The target was a SiaC family regulatory phosphoprotein domain-containing protein from Bacteroidota, and the sequence used may be a single domain of it. Its site was a largely helical surface with hydrophobic side chains at the center and polar and charged ones along the edge. The binder was a nanobody (VHH), numbered here sequentially along its chain. Every structure and every judgment of binding below came from computation rather than experiment.

Target sequence: MENINRIEAADCPKINFDKKSKIFRITGNSYPENCETIYEPIKQFIENYNINENKMLNLEFQFNLINSTSIVYIAQIIMKIAELAQKGLQVSIKWIYDLNDEELLDLGKKLSSISNLPFEYVGIEEEK

Starting nanobody sequence: EVQLVESGGGLVQAGGSLRLSCVASGIDFDLALMAWYRQPPGNERDWVATIFFTFPRYADSVKGRFTVSRDNAKNTLYLQMNSLEPEDTATYYCWDNENRIWGQGTLVTVSS

Predicted complex (target, then binder):
């Protein structure tokens, strides 16, 4: 599997996959000029995920600011994960959001609805 | 104000086709999760299909026969219904998930 880890930047999220725990995390802002460089490697990672060797995948999404183009990519990724779940992969999805960000919570609910995957919603308090 | 207006219902023979439209106003349609539901006579409202961006999801009873789509330039949600069966007879409703608003419905009657 390709290394998809990425250090956080102002307009790009931190991306980390821990091979031991099978936890995939995306954290931070996502409004890059070129979403493809961020998200296409993740799409390929999911498309090539070997469910014969790996029986589970745990995902955590914690966005602060996310633009429409990034949302389309996240939707594509989640739909691909749903396909793997239909093939028997054990999937958990945690959607972490600022308690004051109703739009981000609503986004998580839309993604859960269209994928037919249950999300765990974790509200947190953030400064300002 | 948010409004959803369905159209395109009518009487059709079994095996036939019909296309429903739902025109939305007063919403951010591009980011909306939109759905079709139906209420057969004397029954509860059943989910039919959902679409977010270009990603659809369908109830098992309509997979392969119905296609949900959207035209963002016209703020319009569509439901193409093919291979209609008498069991598809219902009032069809458009649903905007974010605002939790229903349209008035359009009646589809499928005769055997």
């Amino acid at each position: 599997m390709e290394n998809i880890n990425r250090i956080e930047a102002a307009d790009c999220p931190k991306i980390n996959f821990d091979k031991k725990s099978k936890i995939f995390r995306i954290t931070g802002n996502s409004y890059p000029e070129n979403c493809e460089t961020i998200y296409e490697p993740i799409k390929q990672f999911i498309e090539n995920y070997n469910i014969n060797e790996n029986k589970m995948l745990n995902l955590e999404f914690q966005f602060n600011l996310i633009n429409s183009t990034s949302i389309v990519y996240i939707a594509q990724i989640i739909m691909k994960i749903a396909e793997l779940a239909q093939k028997g992969l054990q999937v958990s999805i945690k959607w972490i959001y600022d308690l004051n960000d109703e739009e981000l919570l609503d986004l998580g609910k839309k993604l859960s609805s269209i994928s037919n995957l249950p999300f765990e919603y974790v509200g947190i308090e953030e400064e300002k | 104000e948010v409004q959803l207006v369905e159209s395109g219902g009518g009487l059709v023979q079994a095996g036939g086709s019909l296309r429903l439209s739902c025109v939305a106003s007063g919403i951010d349609f591009d980011l909306a999760l939109m759905a079709w539901y139906r209420q057969p006579p004397g029954n509860e409202r059943d989910w039919v299909a959902t679409i977010f961006f270009t990603f659809p999801r369908y109830a098992d009873s309509v997979k392969g026969r119905f296609t949900v789509s959207r035209d963002n330039a016209k703020n319009t949600l569509y439901l193409q219904m093919n291979s209609l069966e008498p069991e598809d007879t219902a009032t069809y409703y458009c649903w905007d998930n974010e605002n939790r608003i229903w349209g008035q419905g359009t009646l589809v009657t499928v005769s055997s």

In the starting model, the binder's CDR2 loop supplied most of the packing. Its Phe52 lay against target Leu107, Lys110, Leu111 and Ile114, its Phe53 against Ile71 and Val72, and its Phe55 against Ala75, Gln76 and Met79. Binder Thr50 touched target Ile114, while binder Arg57 rested on Ile114 and Asn116 and hydrogen-bonded to the backbone of Ser113.

The other loops converged on target Lys110. From CDR1, Leu31 made a backbone hydrogen bond to it and Leu33 packed against it. From CDR3, Glu98 formed a salt bridge with it, while sitting near the like charge of target Asp106. Each round modified the best design so far, initially this one, and was compared with it.

In round 1, asparagine in place of the binder's Phe55 was predicted to be detrimental to binding. The phenyl ring had covered target Ala75, Gln76 and Met79, whereas the variant could not be placed reliably on the target. A polar amide was probably a poor partner for this mostly nonpolar patch.

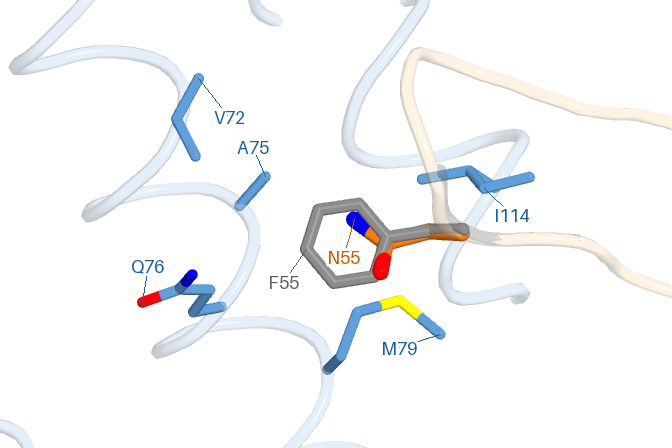
Asparagine in place of Phe55, overlaid on the earlier pose near target Ala75, Gln76 and Met79, with the old side chain gray, the new one orange and target residues blue. Here and below, any dashes link polar atoms that lie close in one sampled model; some don't hold up in repeat predictions, and the text doesn't count them.

Round 2 turned to aspartate in place of the binder's Phe52, which hurt predicted binding. No dependable pose emerged. The ring had sat among target Leu107, Leu111, Ile114 and Lys110, and burying a carboxylate there would likely cost more in lost hydration than the lysine could repay.

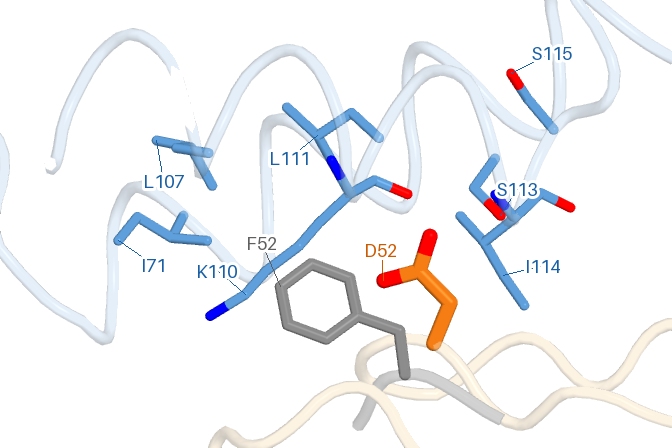
Aspartate in place of Phe52, overlaid on the earlier pose beside target Leu107, Lys110, Leu111 and Ile114.

Once tryptophan was introduced in place of Phe52 in round 3, the modeled interaction weakened. The binder's position again became uncertain. Tryptophan is aromatic and largely hydrophobic, so the result suggested that shape also mattered in the space between the target's leucines and Ile114.

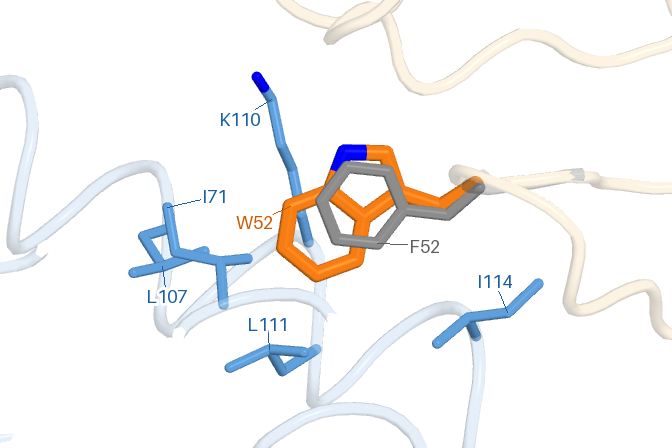
Tryptophan in place of Phe52, overlaid on the earlier pose among target Ile71, Leu107, Leu111 and Ile114.

Round 4 modeled isoleucine in place of the binder's Leu31 together with tryptophan in place of Phe55, and the pair appeared to impair binding. Without a trustworthy pose, neither the backbone bond to target Lys110 nor the packing around Ala75 could be confirmed. The larger ring may have crowded the helix, but the two mutations could not be judged separately.

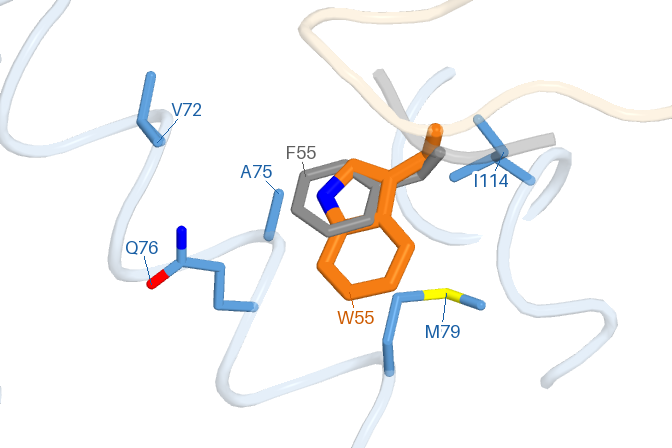
Tryptophan in place of Phe55, shown with target Val72, Ala75, Gln76 and Met79.

In round 5, predicted binding after leucine in place of the binder's Phe55 was reduced. Leucine kept the hydrophobic character that had faced target Ala75 and Met79, yet gave no convincing complex. A nonpolar side chain was apparently not sufficient in itself.

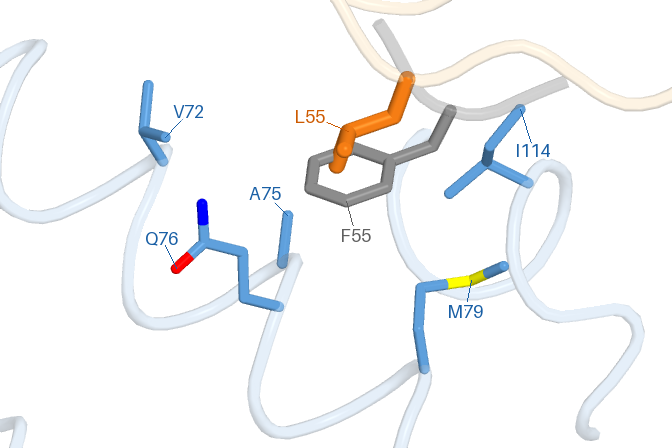
Leucine in place of Phe55, shown with target Ala75, Gln76, Met79 and Ile114.

In round 6, tyrosine in place of the binder's Phe52 lowered computed binding. Adding only a hydroxyl left the pose unresolved. Taken with aspartate and tryptophan, this implied that the pocket around target Leu107 and Leu111 had little tolerance for polar groups or extra bulk.

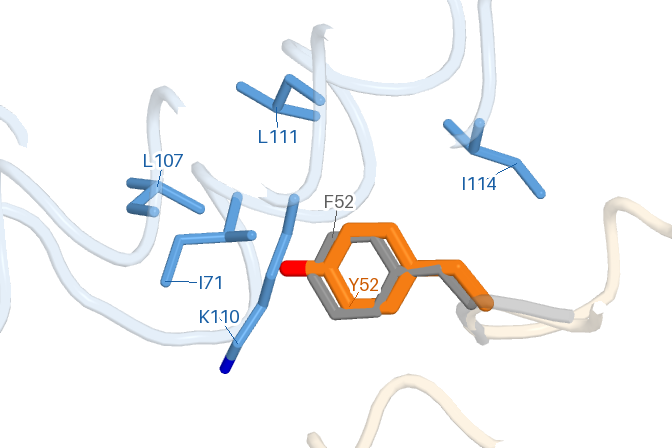
Tyrosine in place of Phe52, shown with target Leu107, Lys110, Leu111 and Ile114.

Applied together in round 7, glutamate in place of the binder's Leu33 and valine in place of Phe53 were predicted to be unfavorable. Glutamate might in principle have paired with target Lys110, but no reliable arrangement was found. Either mutation could have removed useful nonpolar packing, from Lys110 in one case and from Ile71 and Val72 in the other.

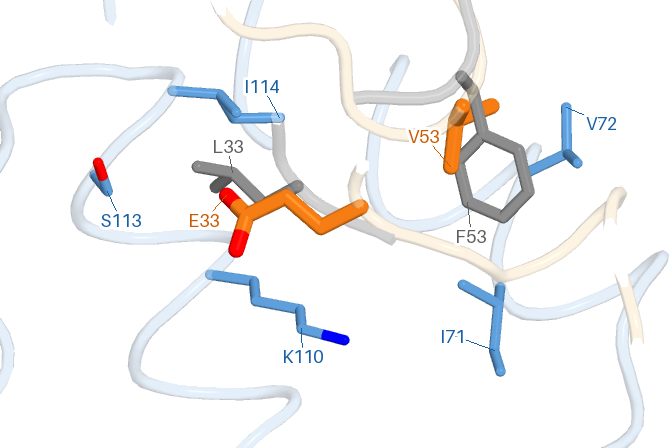
Glutamate in place of Leu33 and valine in place of Phe53, shown with target Ile71, Val72 and Lys110.

Round 8 concerned valine in place of the binder's Phe55, which greatly helped predicted binding. Valine kept the contact with target Ala75 and gave up those with Gln76 and Met79. Other binder residues gained partners: Phe52 reached Ile71, Phe53 reached Ser68, and Arg57 reached Met79. A compact, nonpolar side chain branched at its beta carbon plausibly let the whole loop settle closer, in a way that polar asparagine and longer leucine had not. This variant became the best design so far.

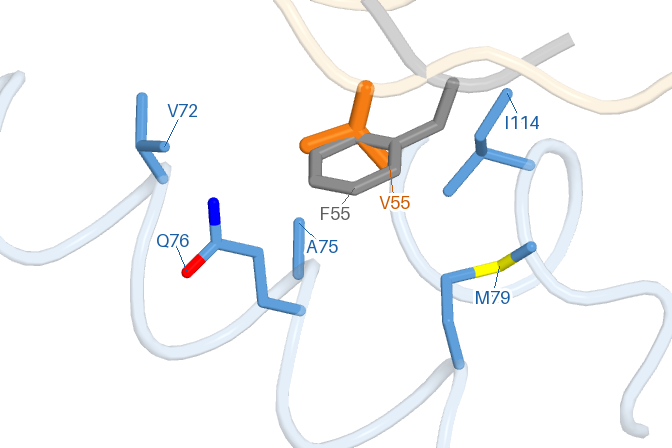
Valine in place of Phe55, shown with target Val72, Ala75, Gln76 and Met79.

Once round 9 had introduced glycine in place of the binder's Leu31 and alanine in place of Phe53, the predicted interaction weakened. The nanobody adopted another pose, with Gly31 making a backbone hydrogen bond to target Asn16 and Ala53 touching Phe45. Losing the ring that had covered Ser68, Ile71 and Val72 may have released it, although glycine's flexibility could also have contributed.

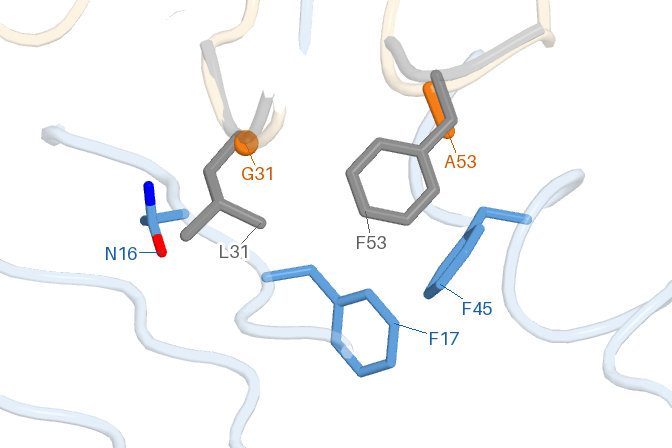
Glycine in place of Leu31 and alanine in place of Phe53, with the old binder overlaid on the new pose near target Asn16, Phe17 and Phe45.

What round 10 modeled was phenylalanine in place of the binder's Leu33 with tyrosine in place of Phe53, and this appeared to impair binding severely. No credible pose remained. Both side chains had grown, one beside target Lys110 and the other beside Ser68, Ile71 and Val72, so crowding at either spot was possible.

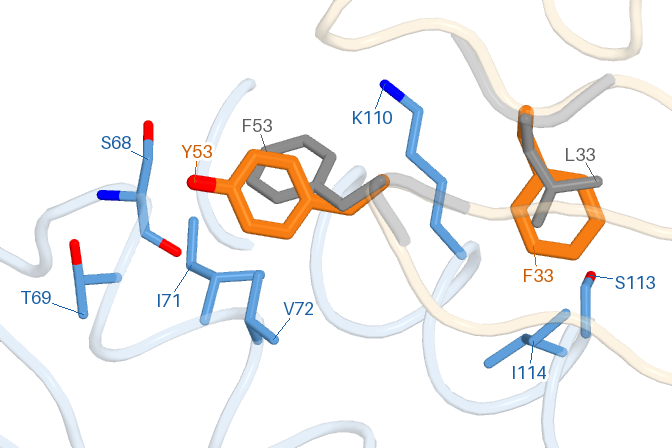
Phenylalanine in place of Leu33 and tyrosine in place of Phe53, overlaid on the earlier pose near target Ser68, Ile71, Val72 and Lys110.

In round 11, computed binding after phenylalanine in place of the binder's Val55 and arginine in place of Glu98 was reduced. The pose changed: Phe55 lay on target Ser68 and Ile71 instead of Ala75, while Arg98 packed against Met79 and Ile114 and hydrogen-bonded to Asn116 and the backbones of Ser113 and Ile114. The salt bridge to Lys110 was gone. Because the same round reversed the favorable valine mutation, the decline could not be assigned to the charge reversal.

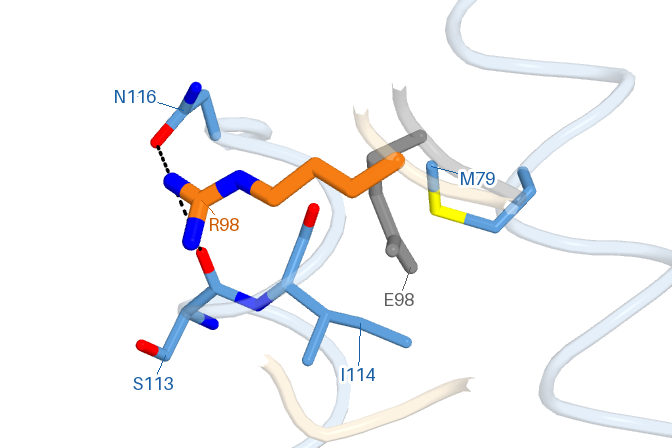
Arginine in place of Glu98, with the old binder overlaid on the new pose near target Met79, Ser113, Ile114 and Asn116.

In round 12, threonine in place of the binder's Pro56 raised predicted binding. Both residues only grazed target Met79 and Ile114, but binder Leu33 and Val55 now packed against Ile114 as well. The benefit therefore seemed indirect, perhaps because removing proline's backbone constraint let the loop adjust. Thr56 joined Val55 in the best design so far.

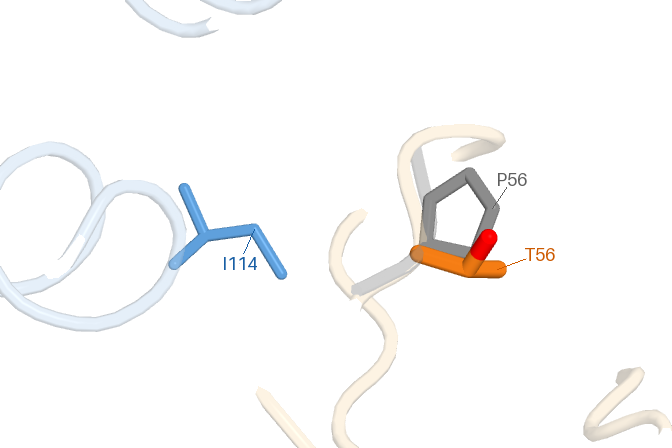
Threonine in place of Pro56, shown with target Ile114.

In round 13, serine in place of the binder's Arg57 was predicted to be highly detrimental. Arginine had lain along target Met79, Ile114 and Asn116 and hydrogen-bonded to the backbones of Ser113 and Ile114. Serine was presumably too short for either task, and it merely brushed target Pro41 in a different pose.

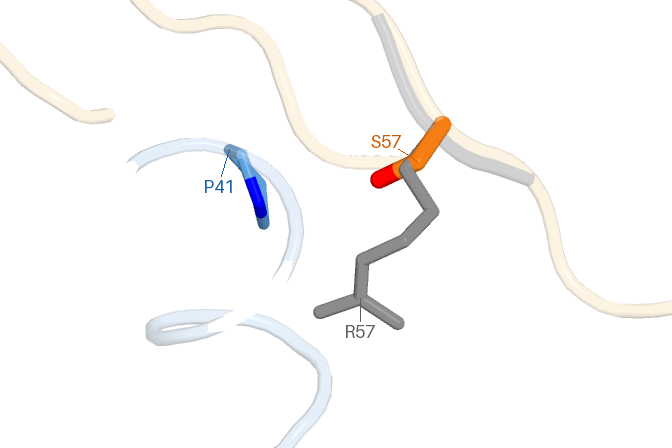
Serine in place of Arg57, with the old binder overlaid on the new pose near target Pro41.

Round 14 took up asparagine in place of Arg57, which badly hurt modeled binding. The binder again shifted, with Asn57 hydrogen-bonding to target Gln44. An ability to donate hydrogen bonds was apparently not enough. Arginine probably suited this spot because its long chain could pack while its charged tip reached backbone carbonyls at the end of a helix.

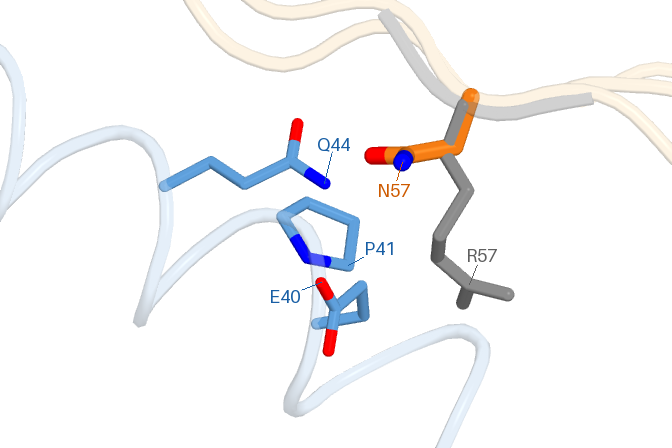
Asparagine in place of Arg57, with the old binder overlaid on the new pose near target Glu40, Pro41 and Gln44.

Once asparagine in place of the binder's Leu31 and aspartate in place of Asn97 were introduced in round 15, the predicted interaction strengthened. Asn31 kept the backbone bond to target Lys110, and Asp97, like its predecessor, made only glancing contact with Ser113. These unchanged contacts did not explain the gain. Both mutations were carried forward.

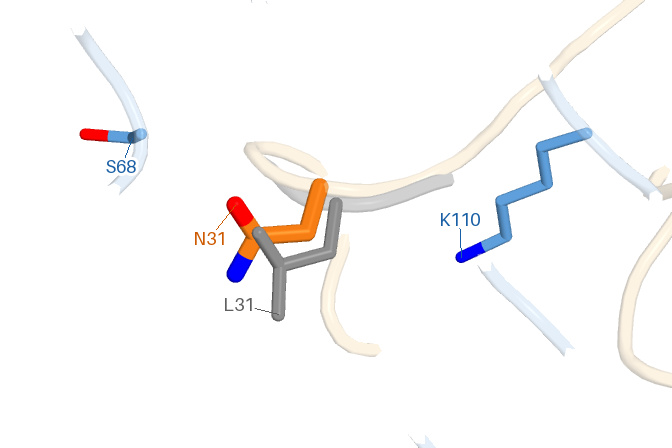
Asparagine in place of Leu31, shown with target Ser68 and Lys110.

Round 16 modeled methionine in place of the binder's Asn31, which appeared to leave binding about the same. The bond to target Lys110 persisted, and binder Leu33 gained a contact with Ser113. Leucine, asparagine and methionine had all supported that bond, as expected for one made through the backbone. This hinted that Asp97 had mattered in the previous round, though it was never tested alone. Asn31 was retained.

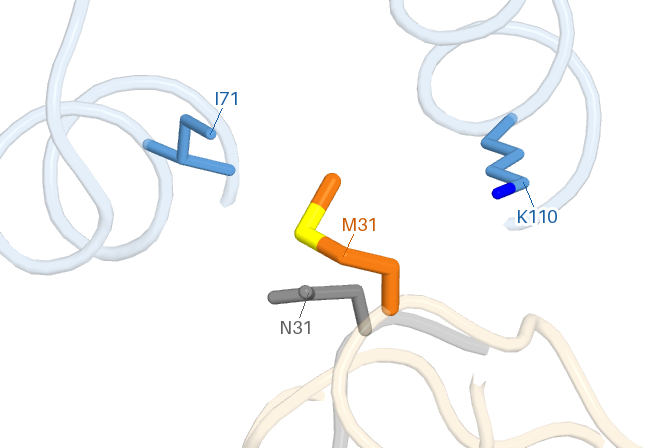
Methionine in place of Asn31, shown with target Ile71 and Lys110.

In round 17, predicted binding after tyrosine in place of the binder's Leu33 was reduced. Tyrosine kept the packing on target Lys110 and Ile114 and added both packing and a hydrogen bond with Ser113, while binder Val55 reached Gln76. However, binder Asn31 lost its bond to Lys110, Phe52 lost Ile114, and Arg57 lost Met79. The larger ring seemed to gain its local contacts by displacing more valuable ones.

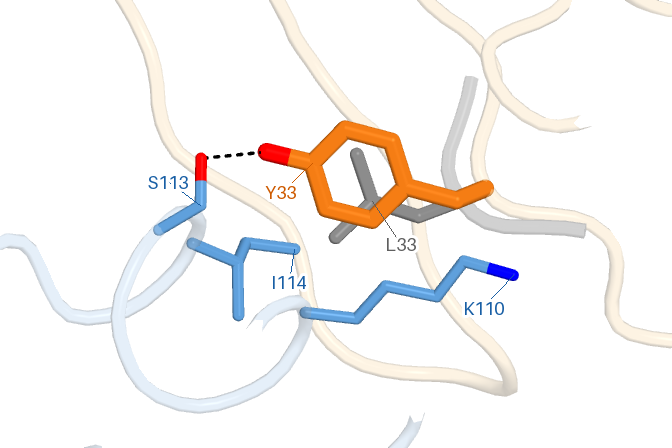
Tyrosine in place of Leu33, shown with target Lys110, Ser113 and Ile114.

The best design overall was that of round 15, carrying Asn31, Val55, Thr56 and Asp97. Its interface was modeled with confidence, and it was predicted to bind far better than the starting nanobody.

Final nanobody sequence: EVQLVESGGGLVQAGGSLRLSCVASGIDFDNALMAWYRQPPGNERDWVATIFFTVTRYADSVKGRFTVSRDNAKNTLYLQMNSLEPEDTATYYCWDDENRIWGQGTLVTVSS

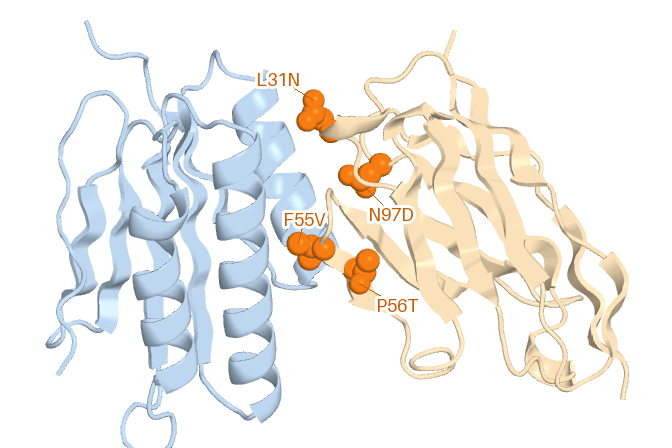
The whole final complex, with the target pale blue, the binder pale orange and the side chains that differ from the start as orange spheres.

For this target, the predictions favored a closely fitted hydrophobic center held by polar contacts at its rim. Binder position 52 called for phenylalanine against target Ile71, Leu107, Lys110, Leu111 and Ile114. Phenylalanine also seemed suited to position 53, over Ser68, Ile71 and Val72, although it was only ever replaced alongside another mutation. Compact valine was preferred at 55, facing Ala75, Met79 and Ile114, with threonine rather than proline at 56. Arginine was strongly favored at 57, where it could reach the backbones of Ser113 and Ile114.

Around target Lys110, the favored arrangement combined a backbone hydrogen bond from binder position 31, leucine at 33 and a salt bridge from Glu98, with aspartate at 97 a possible help. The models argued against polar or larger groups at 52, polar or bulky ones at 55, short side chains at 57 and aromatic rings at 33. They consistently rewarded the fit of the whole interface over the number of contacts made by any one residue.